The target was a lipoyl-binding domain-containing protein from Bacteroidota, possibly just one domain of it.

Target sequence: MVNGKTFRATVNEKHTFDEIKGELDIIPTADGNFHIIQDNLSYNAEVLGTNYNEKVFELKINGVIYEVKLEDEYDQLVKRLGLSVVTHQVVKDINAPMPGLVLEVSIEAGQEVEEGTPLLILEAMKMENVIKAPGTGVVKKVNVSKGEAVEKNHLLIEME

Its site comprised a largely hydrophobic face of strands and a neighboring helix with its trailing loop. The starting design was a three-helix minibinder of 71 residues.

Starting sequence: GPERAARLAAYFQQFFEQFRRRGASEEDARELARHYAERRVEEEDEGEEARRARAVRIQREFLLPLLRALQ

The two are predicted to dock like this:
Amino acid sequence: MVNGKTFRATVNEKHTFDEIKGELDIIPTADGNFHIIQDNLSYNAEVLGTNYNEKVFELKINGVIYEVKLEDEYDQLVKRLGLSVVTHQVVKDINAPMPGLVLEVSIEAGQEVEEGTPLLILEAMKMENVIKAPGTGVVKKVNVSKGEAVEKNHLLIEME
Amino acid sequence: GPERAARLAAYFQQFFEQFRRRGASEEDARELARHYAERRVEEEDEGEEARRARAVRIQREFLLPLLRALQ
């Protein structure tokens, strides 16, 4: 239970646990490392990675690596309704990170993109800079054309 | 502030429309959009140090359920 809320924990996308209660005898041993004693058993835990926005944690316990995902009551509702795709979409518009000349536009309105999908090429400081999608989403509108000069923060691509 | 409220309203509308487009009822879409819009604004406003400290606290609270699952 975190912040007084009930969470569902899923380990390695297979094992799900609800109603988590109790206290641990846990001692931090170094940054991100813990020693735990539970029921006369000793555990060494290391946090290997944290994605707070997605509530995904990678933990190493006694040499075995686990991925733990947390879902609050709203995440569980969205999942039950079959609407999880909505909460994973990136809805932020793409702005120019620096002044430059648009050399190429690689996508069009209505196109689905994923993280890393090339969107356009911006020539800045005599170098070609590929502007890539920061995550999954759908292009609403492309606000620039090949040959257009843009300033920093100029709106390049609107996302739905 | 007014800027925060504007961001919250924009995120709410975006989530609401997306939930409605995918078949959520008006009531469900409103409730879900409120929750996820608030979460998005909070994540944007939170500094990296505060976010890291919160993540560490949450990680400690997760070790109990994981250890029980392994037993």
């Amino acid at each position: 239970m975190v912040n007084g809320k009930t969470f569902r924990a899923t380990v390695n996308e297979k094992h799900t646990f609800d109603e988590i209660k109790g206290e641990l005898d846990i001692i931090p041993t170094a940054d991100g490392n813990f020693h735990i004693i539970q029921d006369n058993l000793s555990y060494n835990a290391e946090v290997l990675g944290t994605n707070y926005n997605e509530k995904v944690f990678e933990l190493k316990i006694n040499g075995v690596i686990y991925e733990v995902k947390l879902e609050d009551e709203y995440d569980q509702l969205v999942k039950r309704l079959g609407l999880s795709v909505v909460t994973h979409q990136v809805v932020k518009d793409i702005n120019a990170p620096m002044p430059g000349l648009v050399l190429e536009v690689s996508i069009e309105a209505g196109q689905e993109v994923e993280e890393g999908t090339p969107l356009l090429i911006l020539e800045a400081m005599k170098m070609e800079n590929v502007i890539k999608a920061p995550g999954t989403g759908v292009v609403k509108k492309v606000n620039v054309s090949k040959g257009e000069a843009v300033e920093k923060n100029h709106l390049l691509i609107e996302m739905e | 502030g007014p800027e925060r409220a504007a961001r919250l309203a924009a995120y709410f509308q975006q989530f609401f429309e997306q939930f409605r487009r995918r078949g959520a009822s008006e009531e469900d879409a409103r409730e879900l959009a409120r929750h996820y819009a608030e979460r998005r604004v909070e994540e944007e406003d939170e500094g990296e140090e505060a976010r890291r400290a919160r993540a560490v606290r949450i990680q400690r609270e997760f070790l109990l359920p994981l250890l029980r699952a392994l037993q």

Helix 3 of the binder lay along the target's strands, while helices 1 and 2 met the target's helix and loop. No binder here was made or assayed, so all structures and binding effects are predictions. Each step mutated the incumbent, the best design up to that point, and was compared with it.

## Step 1: P65A

Binder Pro65, in helix 3, rested against target Ile20. Predicted affinity increased with P65A, and this design became the incumbent. Alanine kept the same contact, so the gain may have come from restoring the helical backbone hydrogen bond that proline cannot donate.

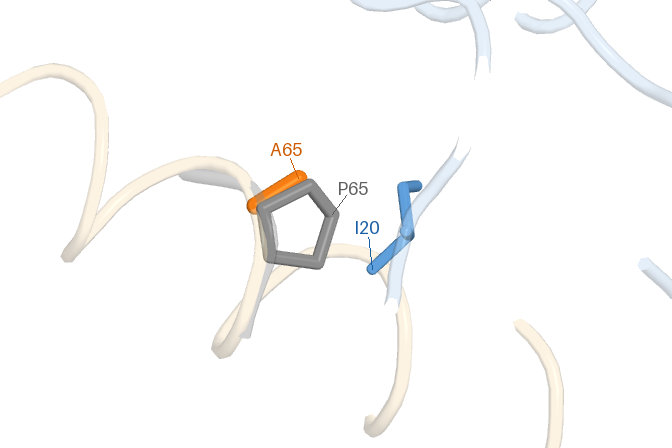
P65A beside target Ile20, with the old side chain gray, the new one orange and target residues blue. Dashes in these pictures mark polar contacts in a single prediction; the text counts only contacts that most of the models share.

## Step 2: E61Y/F62E/L63F

In helix 3, Glu61 grazed target Met1, Val2 and Ile20; Phe62 lay against target Ala9, Phe57, Val68 and Leu70; and Leu63 met target Ile36. E61Y/F62E/L63F probably improved binding, according to the prediction, and was carried forward.

Tyr61 contacted target Val2, Phe7, Ile20 and Leu70 and hydrogen-bonded to the Phe7 backbone. Phe63 spread across target Phe34, Ile36, Ala45, Leu59 and Ile61, while Glu62 lay by target Phe57, Leu59 and Val68. The new rings plausibly covered the hydrophobic strands better, though no mutation's share was isolated.

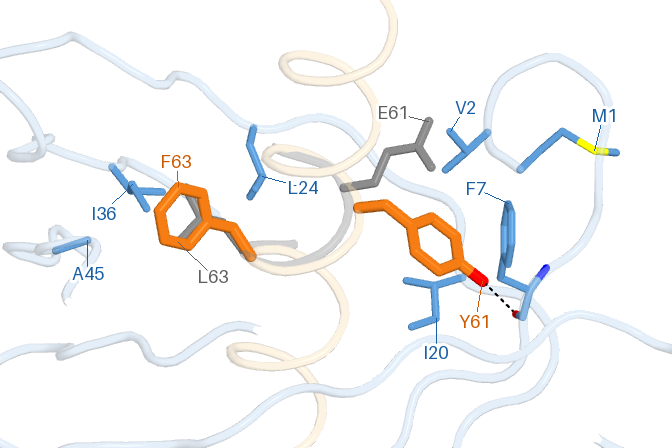
L63F and E61Y with target Val2, Phe7, Ile20, Ile36 and Ala45.

## Step 3: Y36N/E62W/L66M

Tyr36, in helix 2, hydrogen-bonded to target Tyr74 and Asp75 and touched target Val78, Val85 and Thr87. Glu62 sat by target Phe57, and Leu66 met target Leu59, Ile61 and Tyr66. Carrying Y36N/E62W/L66M, the binder was expected to attach far less firmly. It could not be placed reliably on the target, so the cause stayed unresolved.

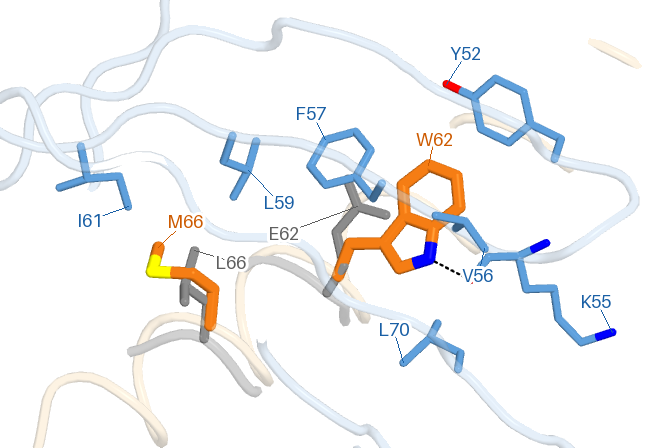
E62W and L66M with target Phe57, Leu59, Ile61 and Leu70.

## Step 4: R40T/L66D/A69Q

Arg40, in helix 2, touched target His88. In helix 3, Leu66 lay on the strands and Ala69 nestled against target Val11, His15 and Phe17. Predicted affinity fell sharply with R40T/L66D/A69Q.

The binder shifted, with Thr40 meeting target Gln89, Asp66 meeting target Phe17, and Gln69 finding no stable partner. The cost of burying a charge among hydrophobic side chains may have contributed.

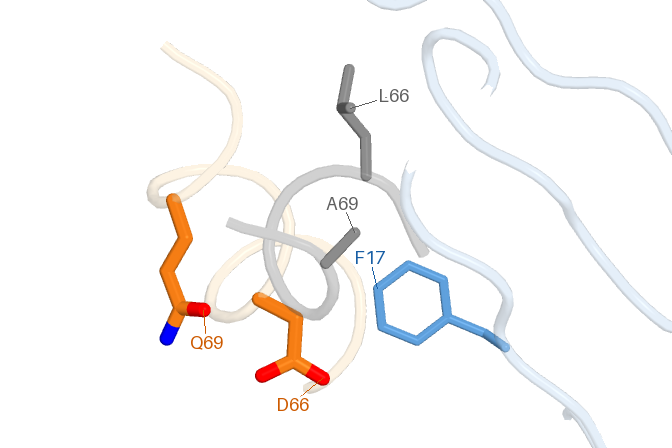
L66D and A69Q near target Phe17, with the old binder laid onto the new pose.

## Step 5: R22N/E42D/L66V

Arg22, in helix 1, hydrogen-bonded to target Ser84 and formed a salt bridge with target Glu112. Glu42, in helix 2, paired with target Lys5, and Leu66 touched target Leu59, Ile61 and Tyr66. R22N/E42D/L66V probably improved modelled binding greatly, and became the incumbent.

Asn22 kept the Ser84 hydrogen bonds, Val66 stayed against target Ile61 and Tyr66, and both salt bridges disappeared. These contacts did not explain the gain, although smaller side chains may have let the binder seat better.

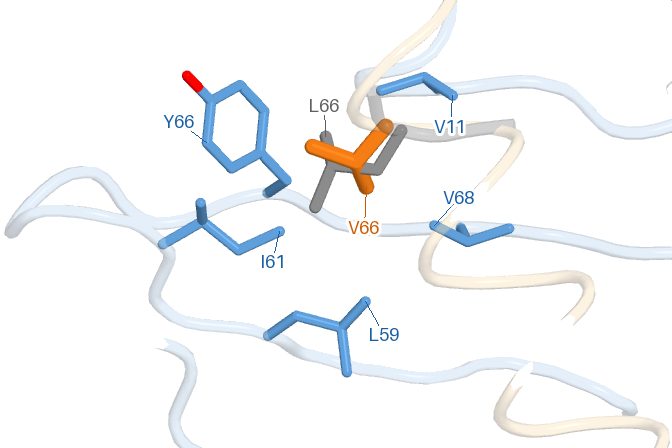
L66V among target Val11, Leu59, Ile61, Tyr66 and Val68.

## Step 6: F19Y/E43T/R60I

Phe19, in helix 1, lay against target Val78 and Val85. Glu43, in helix 2, bonded to target Lys55 and His88. Arg60, in helix 3, hydrogen-bonded to the target's Leu24 backbone and touched its Ile26. With F19Y/E43T/R60I, the binder was predicted to hold far less firmly.

Tyr19 moved to target Leu83, Val86 and His88, hydrogen-bonding to the last. Thr43 had no lasting contact, and Ile60 met target Val2. Lost polar bonds and looser helix 1 packing were both plausible causes.

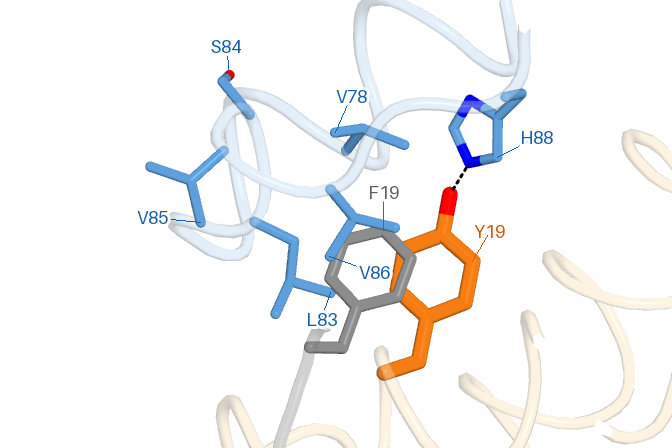
F19Y with target Val78, Leu83, Val85, Val86 and His88.

## Step 7: R60V

This step changed only Arg60, the partner of target Leu24 and Ile26. Computed affinity decreased greatly with R60V. Valine merely brushed target Gly22, Leu24 and Ile26, and binder Tyr61 lost its bond to target Phe7. Arginine's reach and backbone hydrogen bond likely helped hold helix 3 in place.

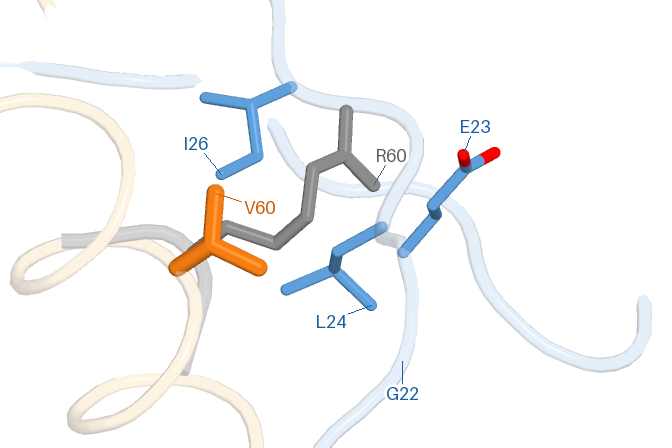
R60V beside target Gly22, Glu23, Leu24 and Ile26.

## Step 8: E17F/R57Q/F63H

Glu17, in helix 1, had no regular partner. In helix 3, Arg57 hydrogen-bonded to target Asn3, and Phe63 covered target Ile26, Phe34, Ile36, Ala45 and Leu59. The prediction was that E17F/R57Q/F63H probably impaired binding.

Phe17 reached target Glu160, and Gln57 touched target Val2 without the Asn3 bond. His63 stayed on the strands but left target Phe34 and Ala45. A smaller, more polar ring may have suited this oily patch less well.

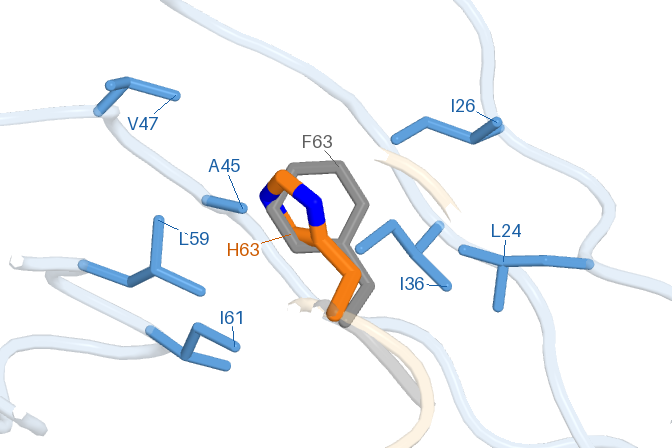
F63H with target Leu24, Ile26, Ile36, Ala45 and Leu59.

## Step 9: H35R

His35, in helix 2, hydrogen-bonded to target Asp72 and leaned on target Tyr74. Carrying H35R, the binder was expected to attach much less firmly. Arginine kept the Tyr74 contact but missed Asp72 despite their opposite charges, suggesting that histidine's compact geometry mattered more than charge.

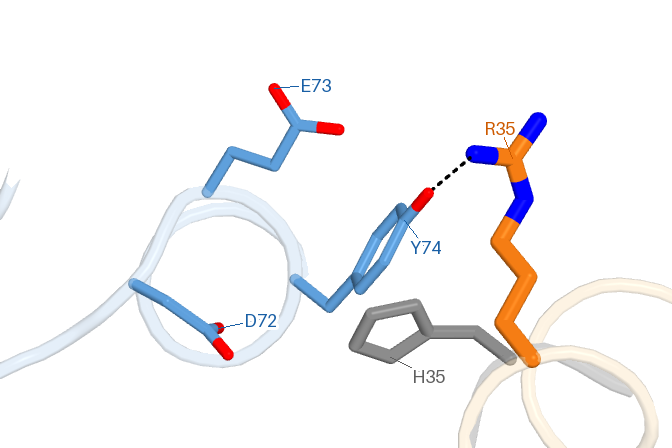
H35R beside target Asp72, Glu73 and Tyr74.

## Step 10: Y36M

Binder Tyr36 bridged the target's helix and loop, hydrogen-bonding to Tyr74 and Asp75 there and touching Val78, Val85 and Thr87. Predicted affinity dropped steeply with Y36M. Methionine made no persistent contact, and helix 1 lost some of its hold on the loop. The ring and hydroxyl together apparently anchored this region, a role that asparagine in step 3 may also have failed to fill.

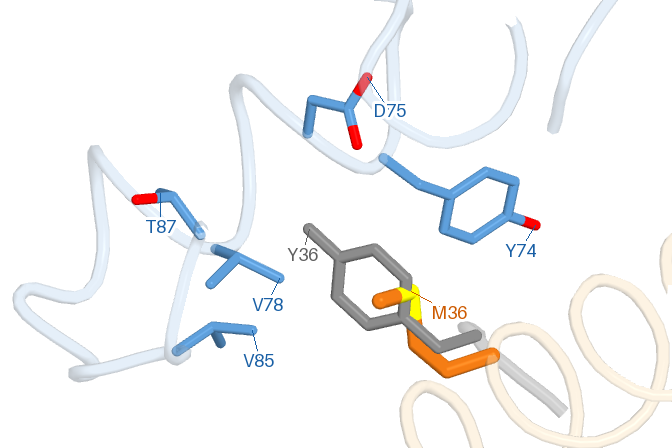
Y36M with target Tyr74, Asp75, Val78, Val85 and Thr87.

## Step 11: Q18E/R60K/L67F

Gln18, in helix 1, lay along target Val85 and hydrogen-bonded to the target's Val86 backbone. Arg60 held target Leu24, and Leu67, in helix 3, touched target Leu24, Gln38 and Tyr43. Q18E/R60K/L67F probably impaired modelled binding severely.

The binder moved, and Glu18 lost the backbone bond. Lys60 switched to target Gly22 and Glu23, while Phe67 added target Ile36. These new contacts apparently could not offset the lost ones.

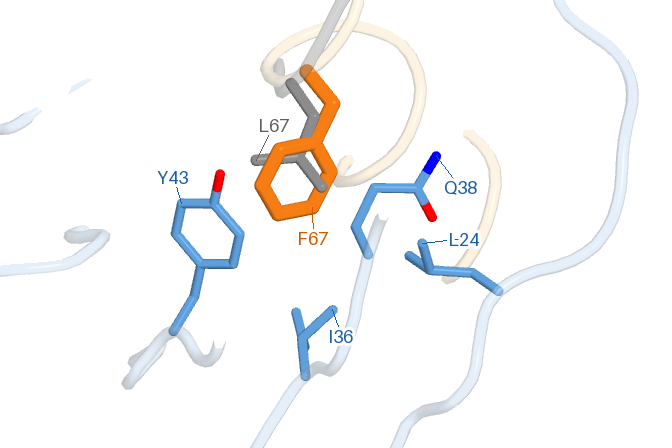
L67F with target Leu24, Ile36, Gln38 and Tyr43.

## Step 12: E31R/Y61F/L67W

Glu31, in helix 2, touched target Tyr74. Tyr61 hydrogen-bonded to the backbone of target Phe7 and Ile20, and Leu67 sat by target Tyr43. With E31R/Y61F/L67W, the binder was predicted to attach far less firmly.

In a shifted pose, Arg31 still met Tyr74, and Trp67 hydrogen-bonded to target Gln38. Phe61 touched target Lys5 and Phe7 but made neither backbone bond. Either the missing hydroxyl or tryptophan's bulk could have displaced helix 3.

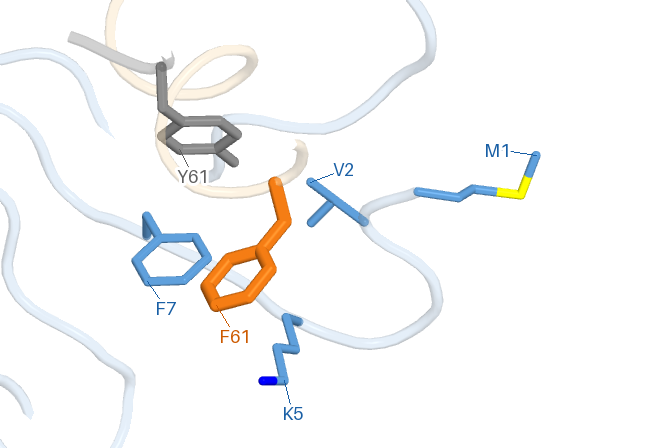
Y61F with target Met1, Val2, Lys5 and Phe7, the old binder laid onto the new pose.

## Step 13: E17Y/R21H/A24M

Glu17 and Arg21, in helix 1, had no consistent target partners, while Ala24, in the following loop, touched target Leu83. Computed affinity decreased greatly with E17Y/R21H/A24M.

Tyr17 and His21 remained unengaged, and Met24 added target Leu81. The direct contacts did not explain the loss. Binder Gln18 lost its bond to target Val86, however, hinting that helix 1 had been disturbed.

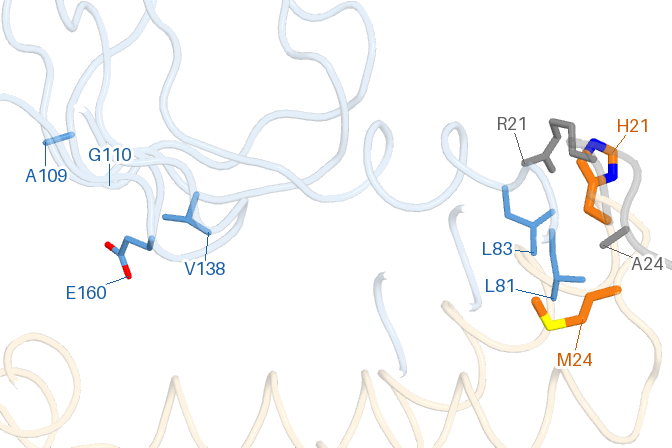
A24M and R21H with target residues including Leu81, Leu83 and Glu160.

## Step 14: H35R/Y61E/F63L

His35 bonded to target Asp72, Tyr61 to the backbone of target Phe7 and Ile20, and Phe63 covered the strands around target Ile36. H35R/Y61E/F63L probably weakened predicted binding substantially.

Arg35 hydrogen-bonded to target Tyr74 instead, Glu61 touched only target Phe7, and Leu63 only target Ile36. The shrunken footprint fitted a role for both rings, but H35R alone had already been very costly.

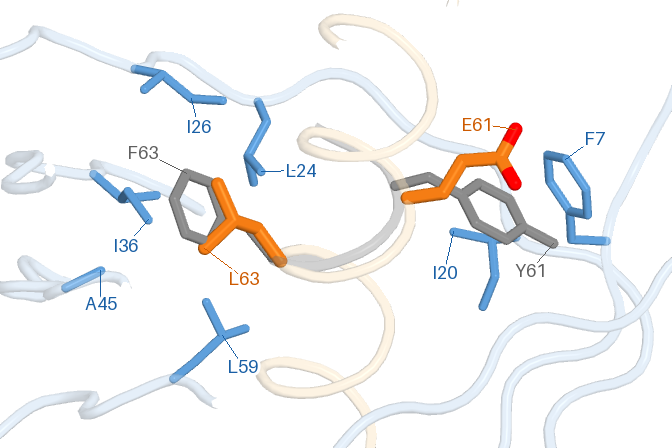
F63L and Y61E with target Phe7, Ile20, Ile26, Ile36, Ala45 and Leu59.

## Step 15: Q18E

Here the only change was at Gln18, which hydrogen-bonded to the backbone of target Val86. Carrying Q18E, the binder was expected to hold far less firmly. It shifted, leaving Glu18 just skimming target Val86, Gln89 and Val90. Glutamate lacks glutamine's amide donor, which plausibly explained the lost bond both here and in step 11.

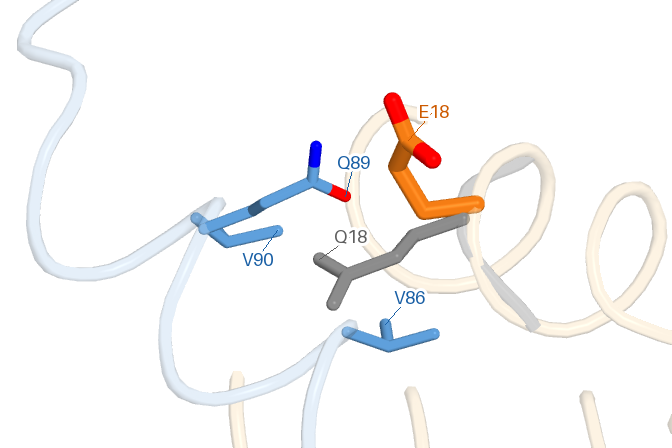
Q18E near target Val86, Gln89 and Val90, with the old binder laid onto the new pose.

## Step 16: D28K/E31R/E43S

In helix 2, Asp28 grazed target Leu81, Glu31 touched target Tyr74, and Glu43 bonded to target Lys55 and His88. Predicted affinity fell sharply with D28K/E31R/E43S.

Lys28, Arg31 and Ser43 only brushed target Leu81, Leu77 and Asn53, respectively. Losing the Glu43 bonds, as in step 6, may have mattered, though neither step isolated that change.

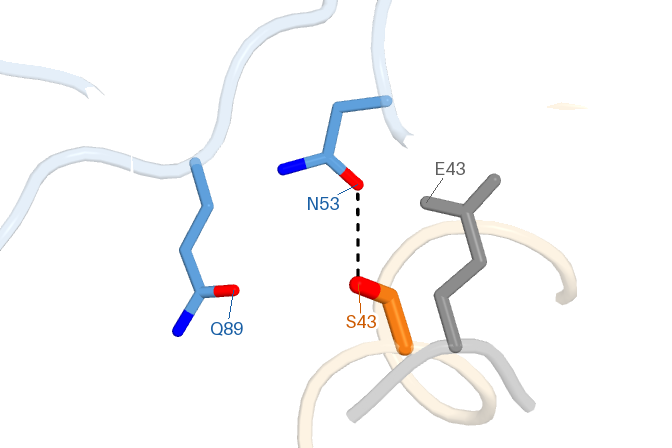
E43S near target Asn53 and Gln89.

## What the target wants from a binder

The best design came from step 5 and carried R22N/E42D/E61Y/F62E/L63F/P65A/L66V. It was predicted to bind far better than the start, with a confidently modelled interface.

Final sequence: GPERAARLAAYFQQFFEQFRRNGASEEDARELARHYAERRVDEEDEGEEARRARAVRIQRYEFLAVLRALQ

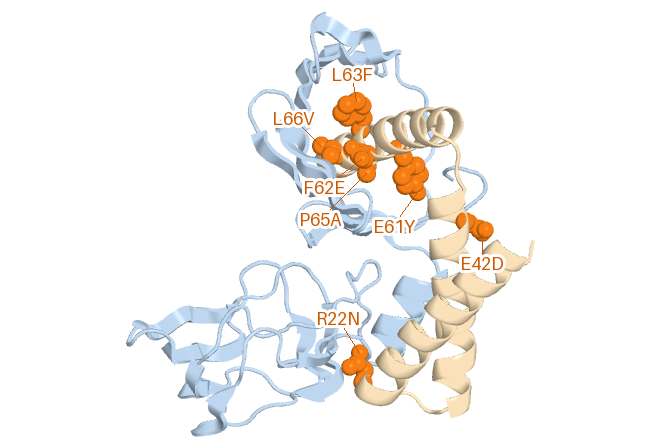
The final complex, with the target pale blue, the binder pale orange and side chains that differ from the start as orange spheres.

At the target's helix and loop, the predictions favored precise hydrogen bonding: binder Gln18 to target Val86, binder His35 to target Asp72, and binder Tyr36 to target Tyr74 and Asp75. Along the strands, they favored binder Arg60 reaching the target's Leu24 backbone, and alanine over proline at 65. Single mutations supported each of these choices.

Less directly, grouped mutations pointed to tyrosine at binder position 61, phenylalanine at 19 and 63, a compact hydrophobic residue at 66, and glutamate at 43 to pair with target Lys55. The predictions argued against removing the hydrogen bonds to the target's backbone and, more tentatively, against a charge at 66, a large aromatic at 67, or extra bulk at 24 and 69.